User: The target is a STAS domain-containing protein from Streptomyces: MGTRIALSPGGRAATLTVDSDIDDRARPGIESAAARLPFTVRYLTLDLARVDFVDSSLLHVLRTVDLSVSGRGGLLRVRGLRPQPSRLLTLAADLWPEARWQAYAATAGSN

The starting nanobody, numbered sequentially along its chain: QVQLQESGGGLVQSGGSLRLSCAASRNILILSSIGWYRQAPGNQRELVASIRMSGRANYVDSVKGRFTISRDIAENTVYLQMNSLNPEDTAVYYCKGELSLFDDKRDYWGKGTQVTVSS

In silico complex, binder last:
Amino acid sequence: MGTRIALSPGGRAATLTVDSDIDDRARPGIESAAARLPFTVRYLTLDLARVDFVDSSLLHVLRTVDLSVSGRGGLLRVRGLRPQPSRLLTLAADLWPEARWQAYAATAGSN
Amino acid sequence: QVQLQESGGGLVQSGGSLRLSCAASRNILILSSIGWYRQAPGNQRELVASIRMSGRANYVDSVKGRFTISRDIAENTVYLQMNSLNPEDTAVYYCKGELSLFDDKRDYWGKGTQVTVSS
């Protein structure tokens, strides 16, 4: 399975780890995994350290998951961006400067 | 802003082949799909073929088996291989890139390249 969930002992934090390319085939599984998270989860990390290739499906995943977590007062962060996914987010930030794409790219690189 | 530039059009005899290229100014992986449209004089612009970045292609019936759409991610280019051409294929061919992100839908069009098939 290309998507895994790990919860903290108190259920307030989770890590969603993707272990596949992110394209239109992978998108539904990732979004479904995020939708199944307990409502108590306030801190979600999307771990992309094992993801070599993405298309625009990454943007859809990020927006959908971020809206879900933000809607419950929580926070999404991205960790482990490889070069190609990072370059795609940078392009997205150029096309949508008001959106959060650059923030994801900046914070993921610090990890 | 994504710019698309077509090339490869020209004059060809019936039964011949041409390969059209569509080069993008930005990484094509940002697009949901890229397609080819054509417009003959007096007609509406019509879809010919499209391809998603996963590689999945769609064709209109009139070109199935004769035309092949493909993409080269490294060259940032989409191709339309046109075989067994006939005069009814004569048209200006346009490349269209579709960017669809939630409610934000943008279409990017090239300027077109003329294909003329002589009988």

Advisor: All structures and binding effects here are model predictions, with nothing measured.

User: Binder Ile30 sits against target Leu88, Leu91, Ala92 and Leu95, binder Leu101 against target Leu59, His60, Trp96 and Trp101, and binder Asp104 hydrogen-bonds to target Trp96. Does Ile30→Gln/Leu101→Ile/Asp104→Tyr weaken or strengthen association?

Advisor: It is predicted to weaken it greatly, so the start remains the working design. The binder shifts and Gln30 only grazes the target. Ile101 loses target Trp101, while Tyr104 meets target Trp96 and Glu98. A polar amide probably suits the leucine-rich patch poorly, though the edits aren't separated.

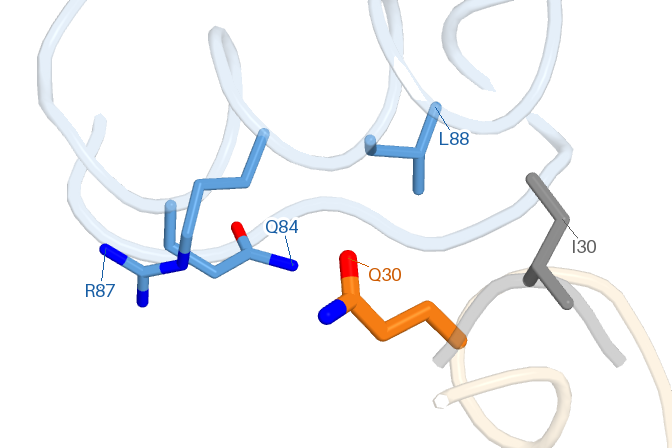
Ile30→Gln near target Gln84, Arg87 and Leu88, with the old binder laid onto the new pose (old side chain gray, new orange, target blue). Here and below, any dashes link polar atoms that lie close in one sampled model; the text follows the consensus of the predictions, so the two can differ.

User: Leu29, in CDR1, touches target Phe53 and Asp55 and makes a backbone hydrogen bond with target Ser56. Is Leu29→Asn an improvement?

Advisor: No, it's a predicted step backward. Asn29 keeps those contacts and adds a hydrogen bond to the target's Val54 backbone, so the contacts don't explain the decline.

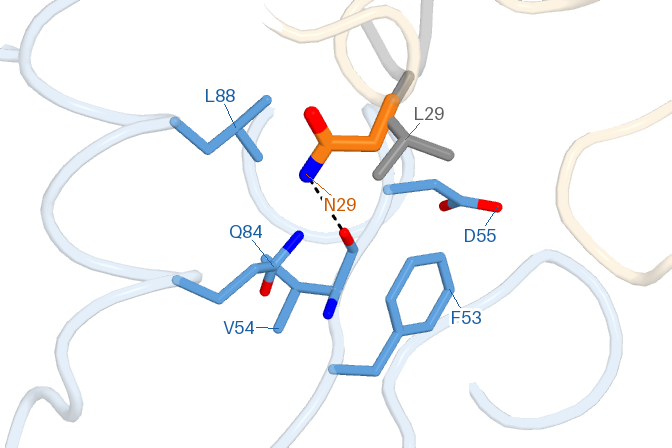
Leu29→Asn beside target Phe53, Val54 and Asp55.

User: In CDR3, Leu101 lies against target Leu59, His60 and two tryptophans, and Arg106 hydrogen-bonds to the target's Leu95 backbone. What happens with Leu101→Arg/Arg106→Ile?

Advisor: Predicted binding drops sharply, and no reliable complex emerges. Placing a charge in a largely nonpolar site may be costly, and isoleucine's side chain cannot donate that hydrogen bond.

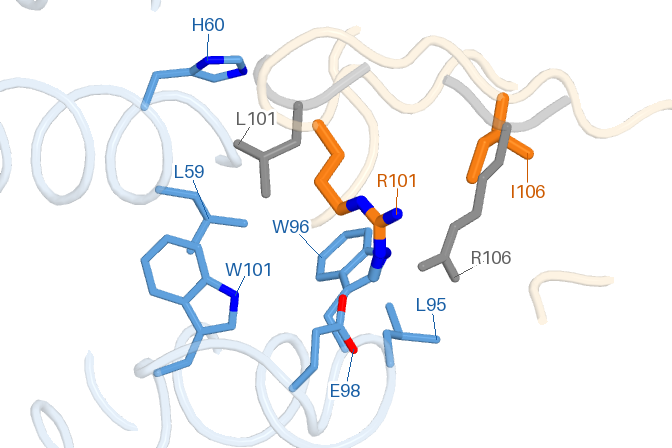
Leu101→Arg/Arg106→Ile with target Leu59, His60, Leu95 and Trp96.

User: Arg26, in CDR1, rests on target Leu91 and forms a salt bridge with target Asp94. Would Arg26→Gly hurt?

Advisor: Yes, it's predicted to hurt. Gly26 holds no lasting contact, and binder Arg106 loses its hydrogen bond. Binder Arg56 gains a salt bridge to target Asp24, apparently too little to replace arginine's packing and charge pairing at 26.

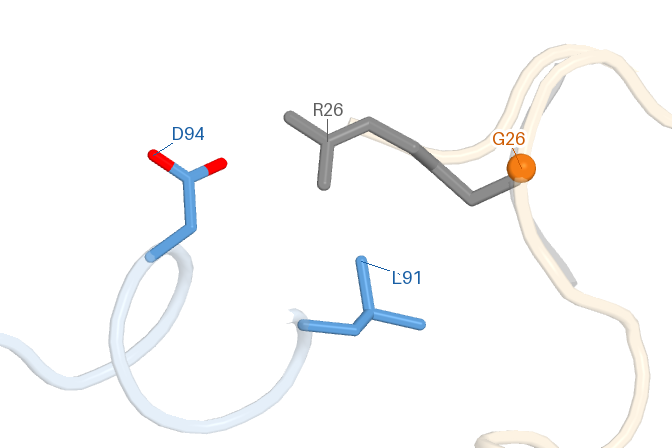
Arg26→Gly near target Leu91 and Asp94.

User: Is Ile30→Leu/Leu101→Arg deleterious? The original residues occupy the target's Leu88–Leu95 patch and its Leu59–Trp101 site, respectively.

Advisor: Yes, severely so in the prediction, which cannot place the binder reliably. Arginine at 101 is again suspect, but this pair can't show which edit matters.

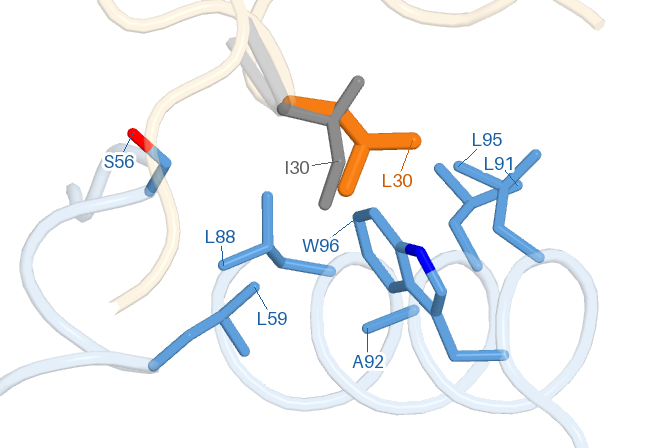
Ile30→Leu amid target Leu88, Leu91, Ala92 and Leu95.

User: Phe102, in CDR3, contacts target His60 and Arg63. Is Phe102→His better, worse or the same?

Advisor: About the same computationally, so it isn't kept. His102 retains target Arg63 but loses His60, suggesting that the phenyl ring's contact with His60 is dispensable.

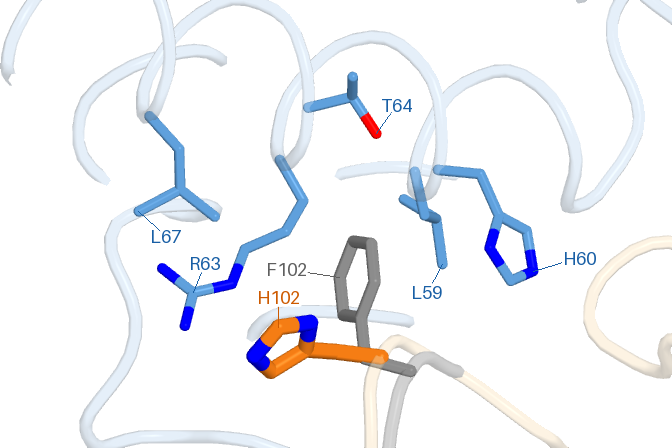
Phe102→His beside target His60 and Arg63.

User: Met53, in CDR2, touches target Asp55, and Phe102 touches target His60 and Arg63. Does Met53→Tyr/Phe102→Tyr weaken or strengthen association?

Advisor: It weakens the modelled association. Tyr53 keeps target Asp55 and hydrogen-bonds to target Asp24, but binder Ser54 loses its own bond to Asp24, so one bond may simply replace another. Tyr102 retains only target Arg63. Neither edit can be singled out.

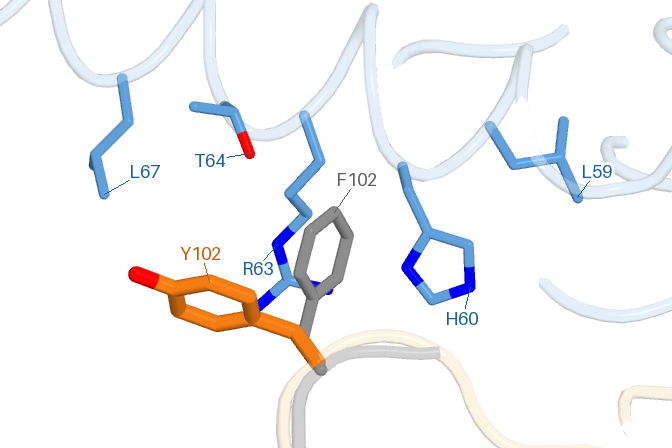
Phe102→Tyr beside target His60 and Arg63.

User: Arg106 donates a hydrogen bond to the target's Leu95 backbone. Is Arg106→Leu alone an improvement?

Advisor: No, the model ranks it lower. Leu106 makes no stable contact, although binder Arg56 again pairs with target Asp24. Arginine's reach and hydrogen-bonding tip probably matter here.

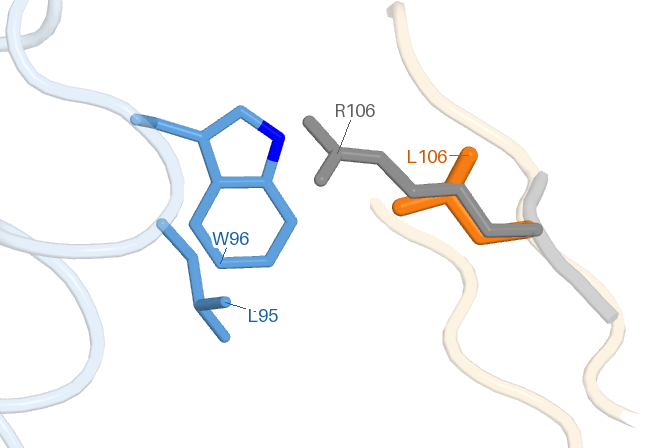
Arg106→Leu near target Leu95 and Trp96.

User: I'm considering Leu29→Met, where leucine meets target Phe53, Asp55 and the Ser56 backbone. What happens to binding?

Advisor: Predicted binding decreases. Met29 keeps target Asp55 and the backbone bond but leaves Phe53. That may contribute, although asparagine kept Phe53 and also fell behind.

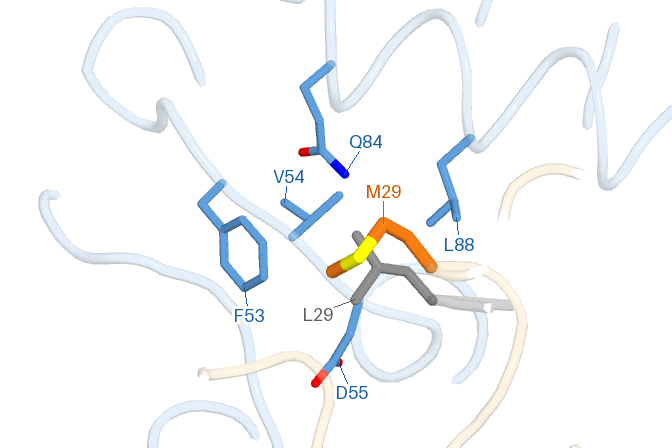
Leu29→Met beside target Phe53 and Asp55.

User: Ile30 nestles among target Leu88, Leu91, Ala92 and Leu95. Would Ile30→Leu by itself hurt?

Advisor: Yes, it's predicted to hurt badly, leaving no dependable pose. These residues are equally large and similarly hydrophobic, so isoleucine's branching next to the backbone probably matters for fit or loop shape. This edit alone could also account for the earlier Ile30→Leu/Leu101→Arg result.

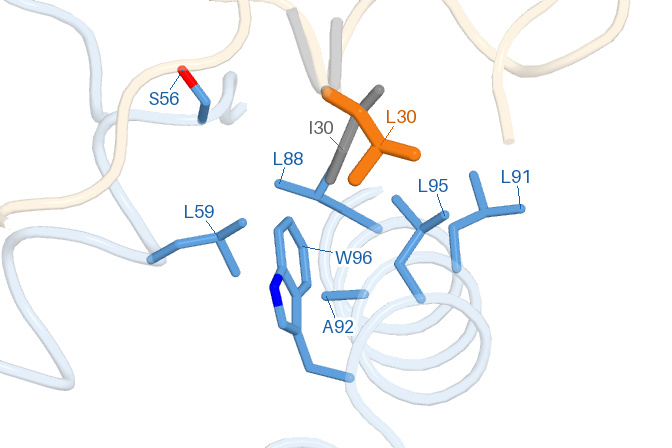
Ile30→Leu with target Leu88, Leu91, Leu95 and Trp96.

User: Leu29 holds target Phe53, Asp55 and Ser56, Ile30 the leucine patch, and Arg106 the target's Leu95 backbone. Is Leu29→Phe/Ile30→Tyr/Arg106→Ala deleterious?

Advisor: Yes, the model finds it deleterious. CDR1 seems to slip by one residue: Tyr30 takes over Leu29's contacts, and binder Leu31 reaches target Leu88 and Leu91. Phe29 and Ala106 make no lasting contact, and binder Arg52 and Ser54 release target Asp24. The rings may not fit the original arrangement.

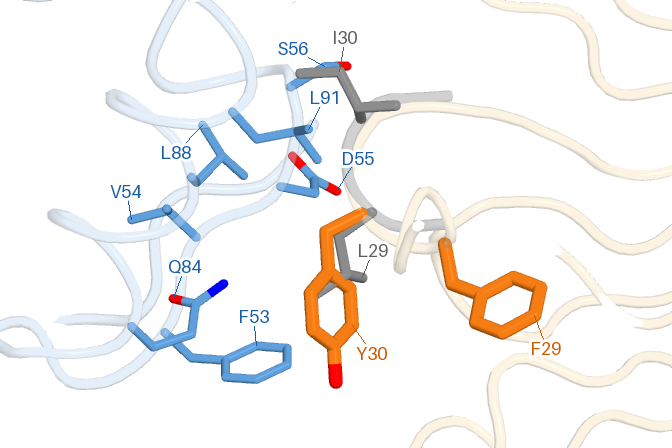
Leu29→Phe/Ile30→Tyr near target Phe53, Asp55, Ser56 and Leu88.

User: Binder Asn27 grazes target Leu91, Ser32 grazes target Ser56, and Phe102 contacts target His60 and Arg63. Is Asn27→Ile/Ser32→Val/Phe102→Ile better, worse or the same?

Advisor: Worse, by prediction. Ile27 and Val32 remain peripheral, Ile102 keeps only target Arg63, and binder Ser54 loses its bond to target Asp24. The added hydrophobic groups seem to find little to bury against.

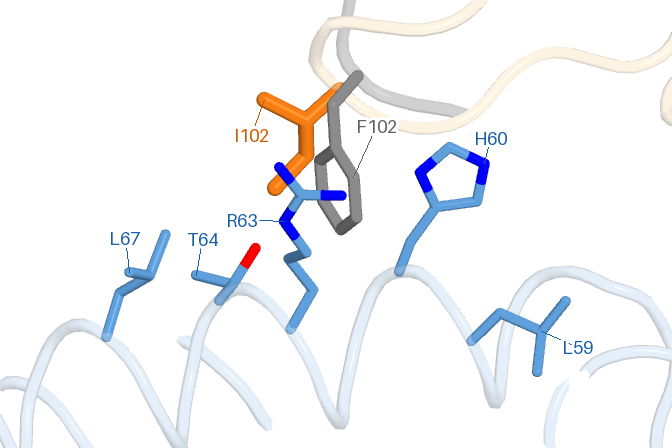
Phe102→Ile beside target His60 and Arg63.

User: Ser32 brushes target Ser56, Leu99 leans on target Trp96, and Arg106 bonds to target Leu95. Does Ser32→Asn/Leu99→Lys/Arg106→Leu weaken or strengthen association?

Advisor: It greatly weakens the predicted association, with no trustworthy pose. Arg106→Leu alone did less damage, implicating the other edits, perhaps through lysine's charge replacing nonpolar packing.

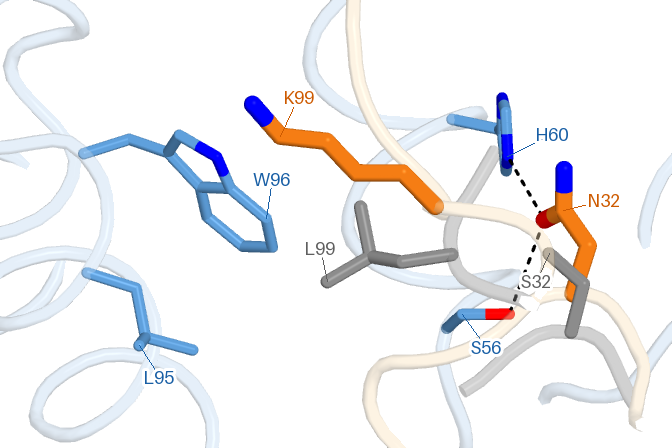
Ser32→Asn/Leu99→Lys with target Ser56, His60, Leu95 and Trp96.

User: Is Leu29→Gly/Arg106→Lys an improvement? Leucine touches target Phe53, Asp55 and Ser56, while arginine reaches the target's Leu95 backbone.

Advisor: No, it's expected to be a setback. Gly29 keeps only the backbone bond to target Ser56, and Lys106 makes no persistent contact. Binder Asn27 gains a bond to target Gln84, but bonds to target His60 and from binder Ser54 disappear. Positive charge alone apparently doesn't reproduce arginine's contact.

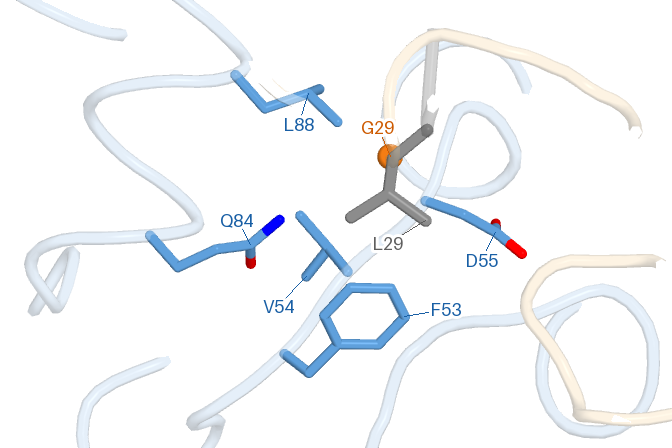
Leu29→Gly near target Phe53 and Asp55.

User: What happens with Leu29→Ser/Phe102→Ala? The old residues meet target Phe53, Asp55 and Ser56, and target His60 and Arg63, respectively.

Advisor: Predicted binding increases, and this becomes the working design. Ser29 preserves leucine's contacts and adds a hydrogen bond to target Gln84, while Ala102 still touches target Arg63. Binder Arg56 pairs with target Asp24, though it did so in losing variants too. The hydroxyl's new bond may help, but neither edit is isolated.

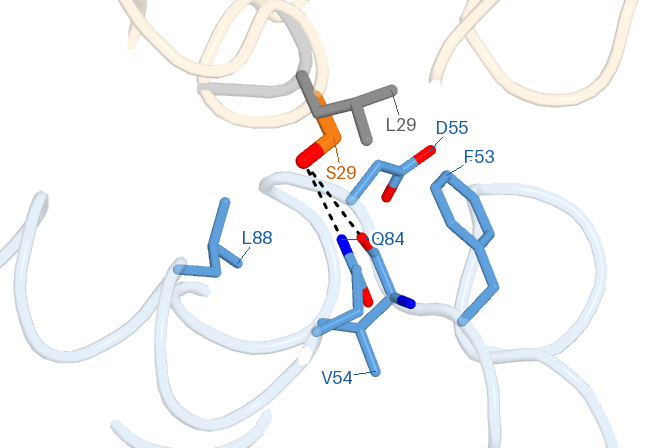
Leu29→Ser near target Phe53, Asp55 and Gln84.

User: In this design, Asn27 skims target Gln84, Leu88 and Leu91, and Leu31 skims target Ser56. Would Asn27→Tyr/Leu31→Gly hurt?

Advisor: Yes, the predicted loss is large, with no credible complex. Such light contacts don't explain it. Tyrosine might crowd the interface, or glycine might loosen CDR1.

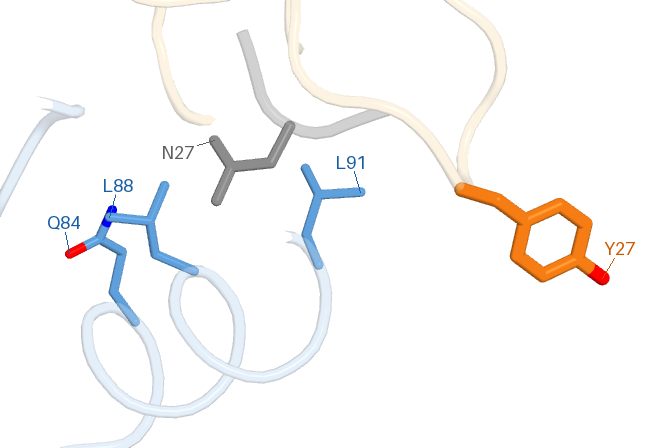
Asn27→Tyr laid onto the earlier design's pose, near target Gln84, Leu88 and Leu91.

User: Is Asn27→Gln deleterious, starting from those same light contacts?

Advisor: No, it's predicted to be advantageous and joins the working design. Gln27 lies against target Arg87 and Leu91 and hydrogen-bonds to the Arg87 backbone. One extra methylene probably brings the amide within reach of that helix.

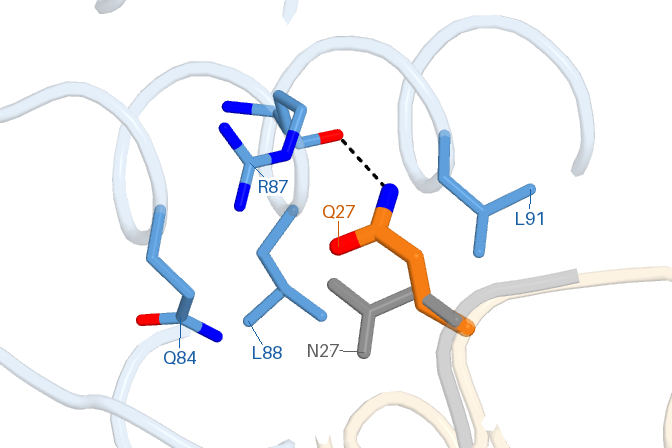
Asn27→Gln beside target Arg87 and Leu91.

User: Ser29 contacts target Phe53, Asp55, Ser56 and Gln84. Leu99 touches target Trp96, and Leu101 target Leu59, His60, Trp96 and Trp101. Is Ser29→Arg/Leu99→Phe/Leu101→Ala better, worse or the same?

Advisor: Better in the model, so all three carry forward. Arg29 keeps target Asp55 and the Ser56 backbone bond. Phe99 spans target Ser56, Leu59 and Trp96, while Ala101 retains Leu59, His60 and Trp101. Binder Val2 and Arg26 gain target Leu95, and Ile30 gains target Trp96, although Gln27 loses target Arg87. The smaller alanine may make room for the ring, but individual credit is uncertain.

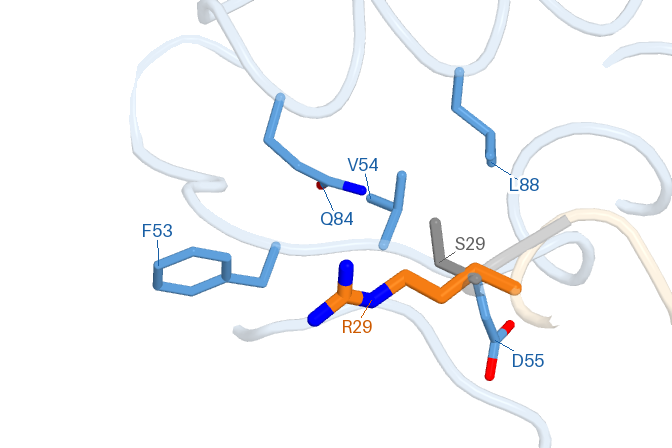
Ser29→Arg near target Phe53, Val54 and Asp55.

User: Ala101 now rests on target Leu59, His60 and Trp101, while binder Asp104 just brushes target Arg63, Ala99 and Trp101. Does Ala101→Ser/Asp104→Val weaken or strengthen association?

Advisor: It is predicted to weaken it severely and isn't kept. Ser101 makes only glancing contacts, and Val104 meets target Trp96. Binder Asp103 gains a salt bridge to target Arg63, but hydrogen bonds to target Ser56, Arg25 and His60 vanish. A hydroxyl may be unwelcome in alanine's niche, though valine could share the blame.

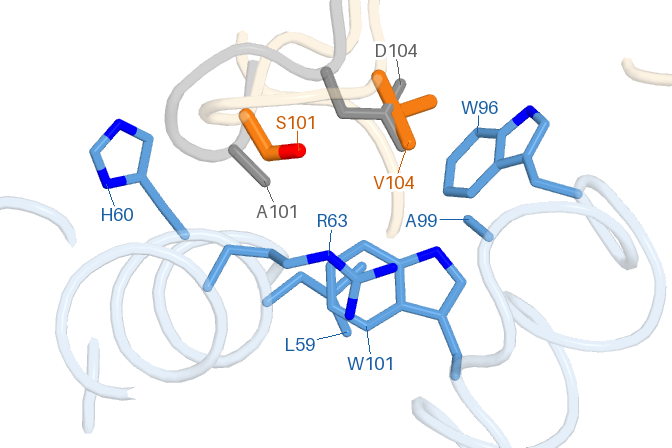
Ala101→Ser/Asp104→Val near target His60, Arg63, Trp96 and Trp101.

User: Which design is best overall, and what does this target want?

Advisor: The best carries Asn27→Gln/Leu29→Arg/Leu99→Phe/Leu101→Ala/Phe102→Ala and is predicted to bind far better than the start: QVQLQESGGGLVQSGGSLRLSCAASRQIRILSSIGWYRQAPGNQRELVASIRMSGRANYVDSVKGRFTISRDIAENTVYLQMNSLNPEDTAVYYCKGEFSAADDKRDYWGKGTQVTVSS

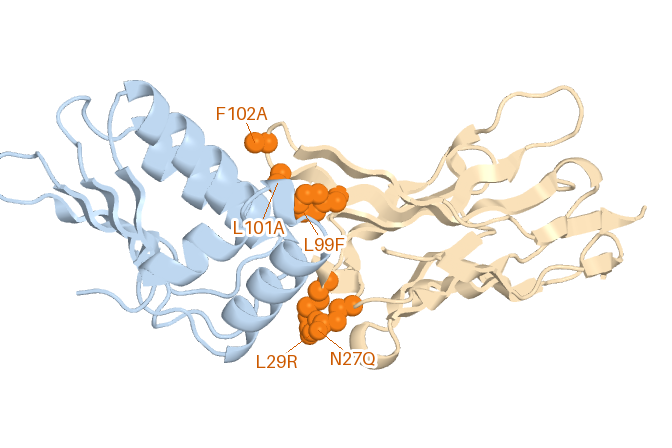
The whole final complex, target pale blue and binder pale orange, with side chains that differ from the start as orange spheres.

The predictions favor Ile30 in the target's Leu88–Leu95 patch, and nonpolar residues at binder positions 99 and 101 against target Leu59, Trp96 and Trp101, best as phenylalanine with alanine. Around these, they favor Arg26 paired with target Asp94, Gln27 beside target Leu91, and Arg106, which ends up against target Trp96 and Glu98.

Binder residues 29, 31 and 32 hydrogen-bond to target Ser56 through their backbones, while binder Ser54 and Arg56 engage target Asp24. Serine and arginine at 29 both appear in improved designs, though neither was tried alone, and position 102 needs no ring.

The predictions argue against replacing Ile30, even with leucine, or giving up Arg26 or Arg106. Polar or charged residues at 99 and 101 also look risky, although that evidence comes only from combined edits.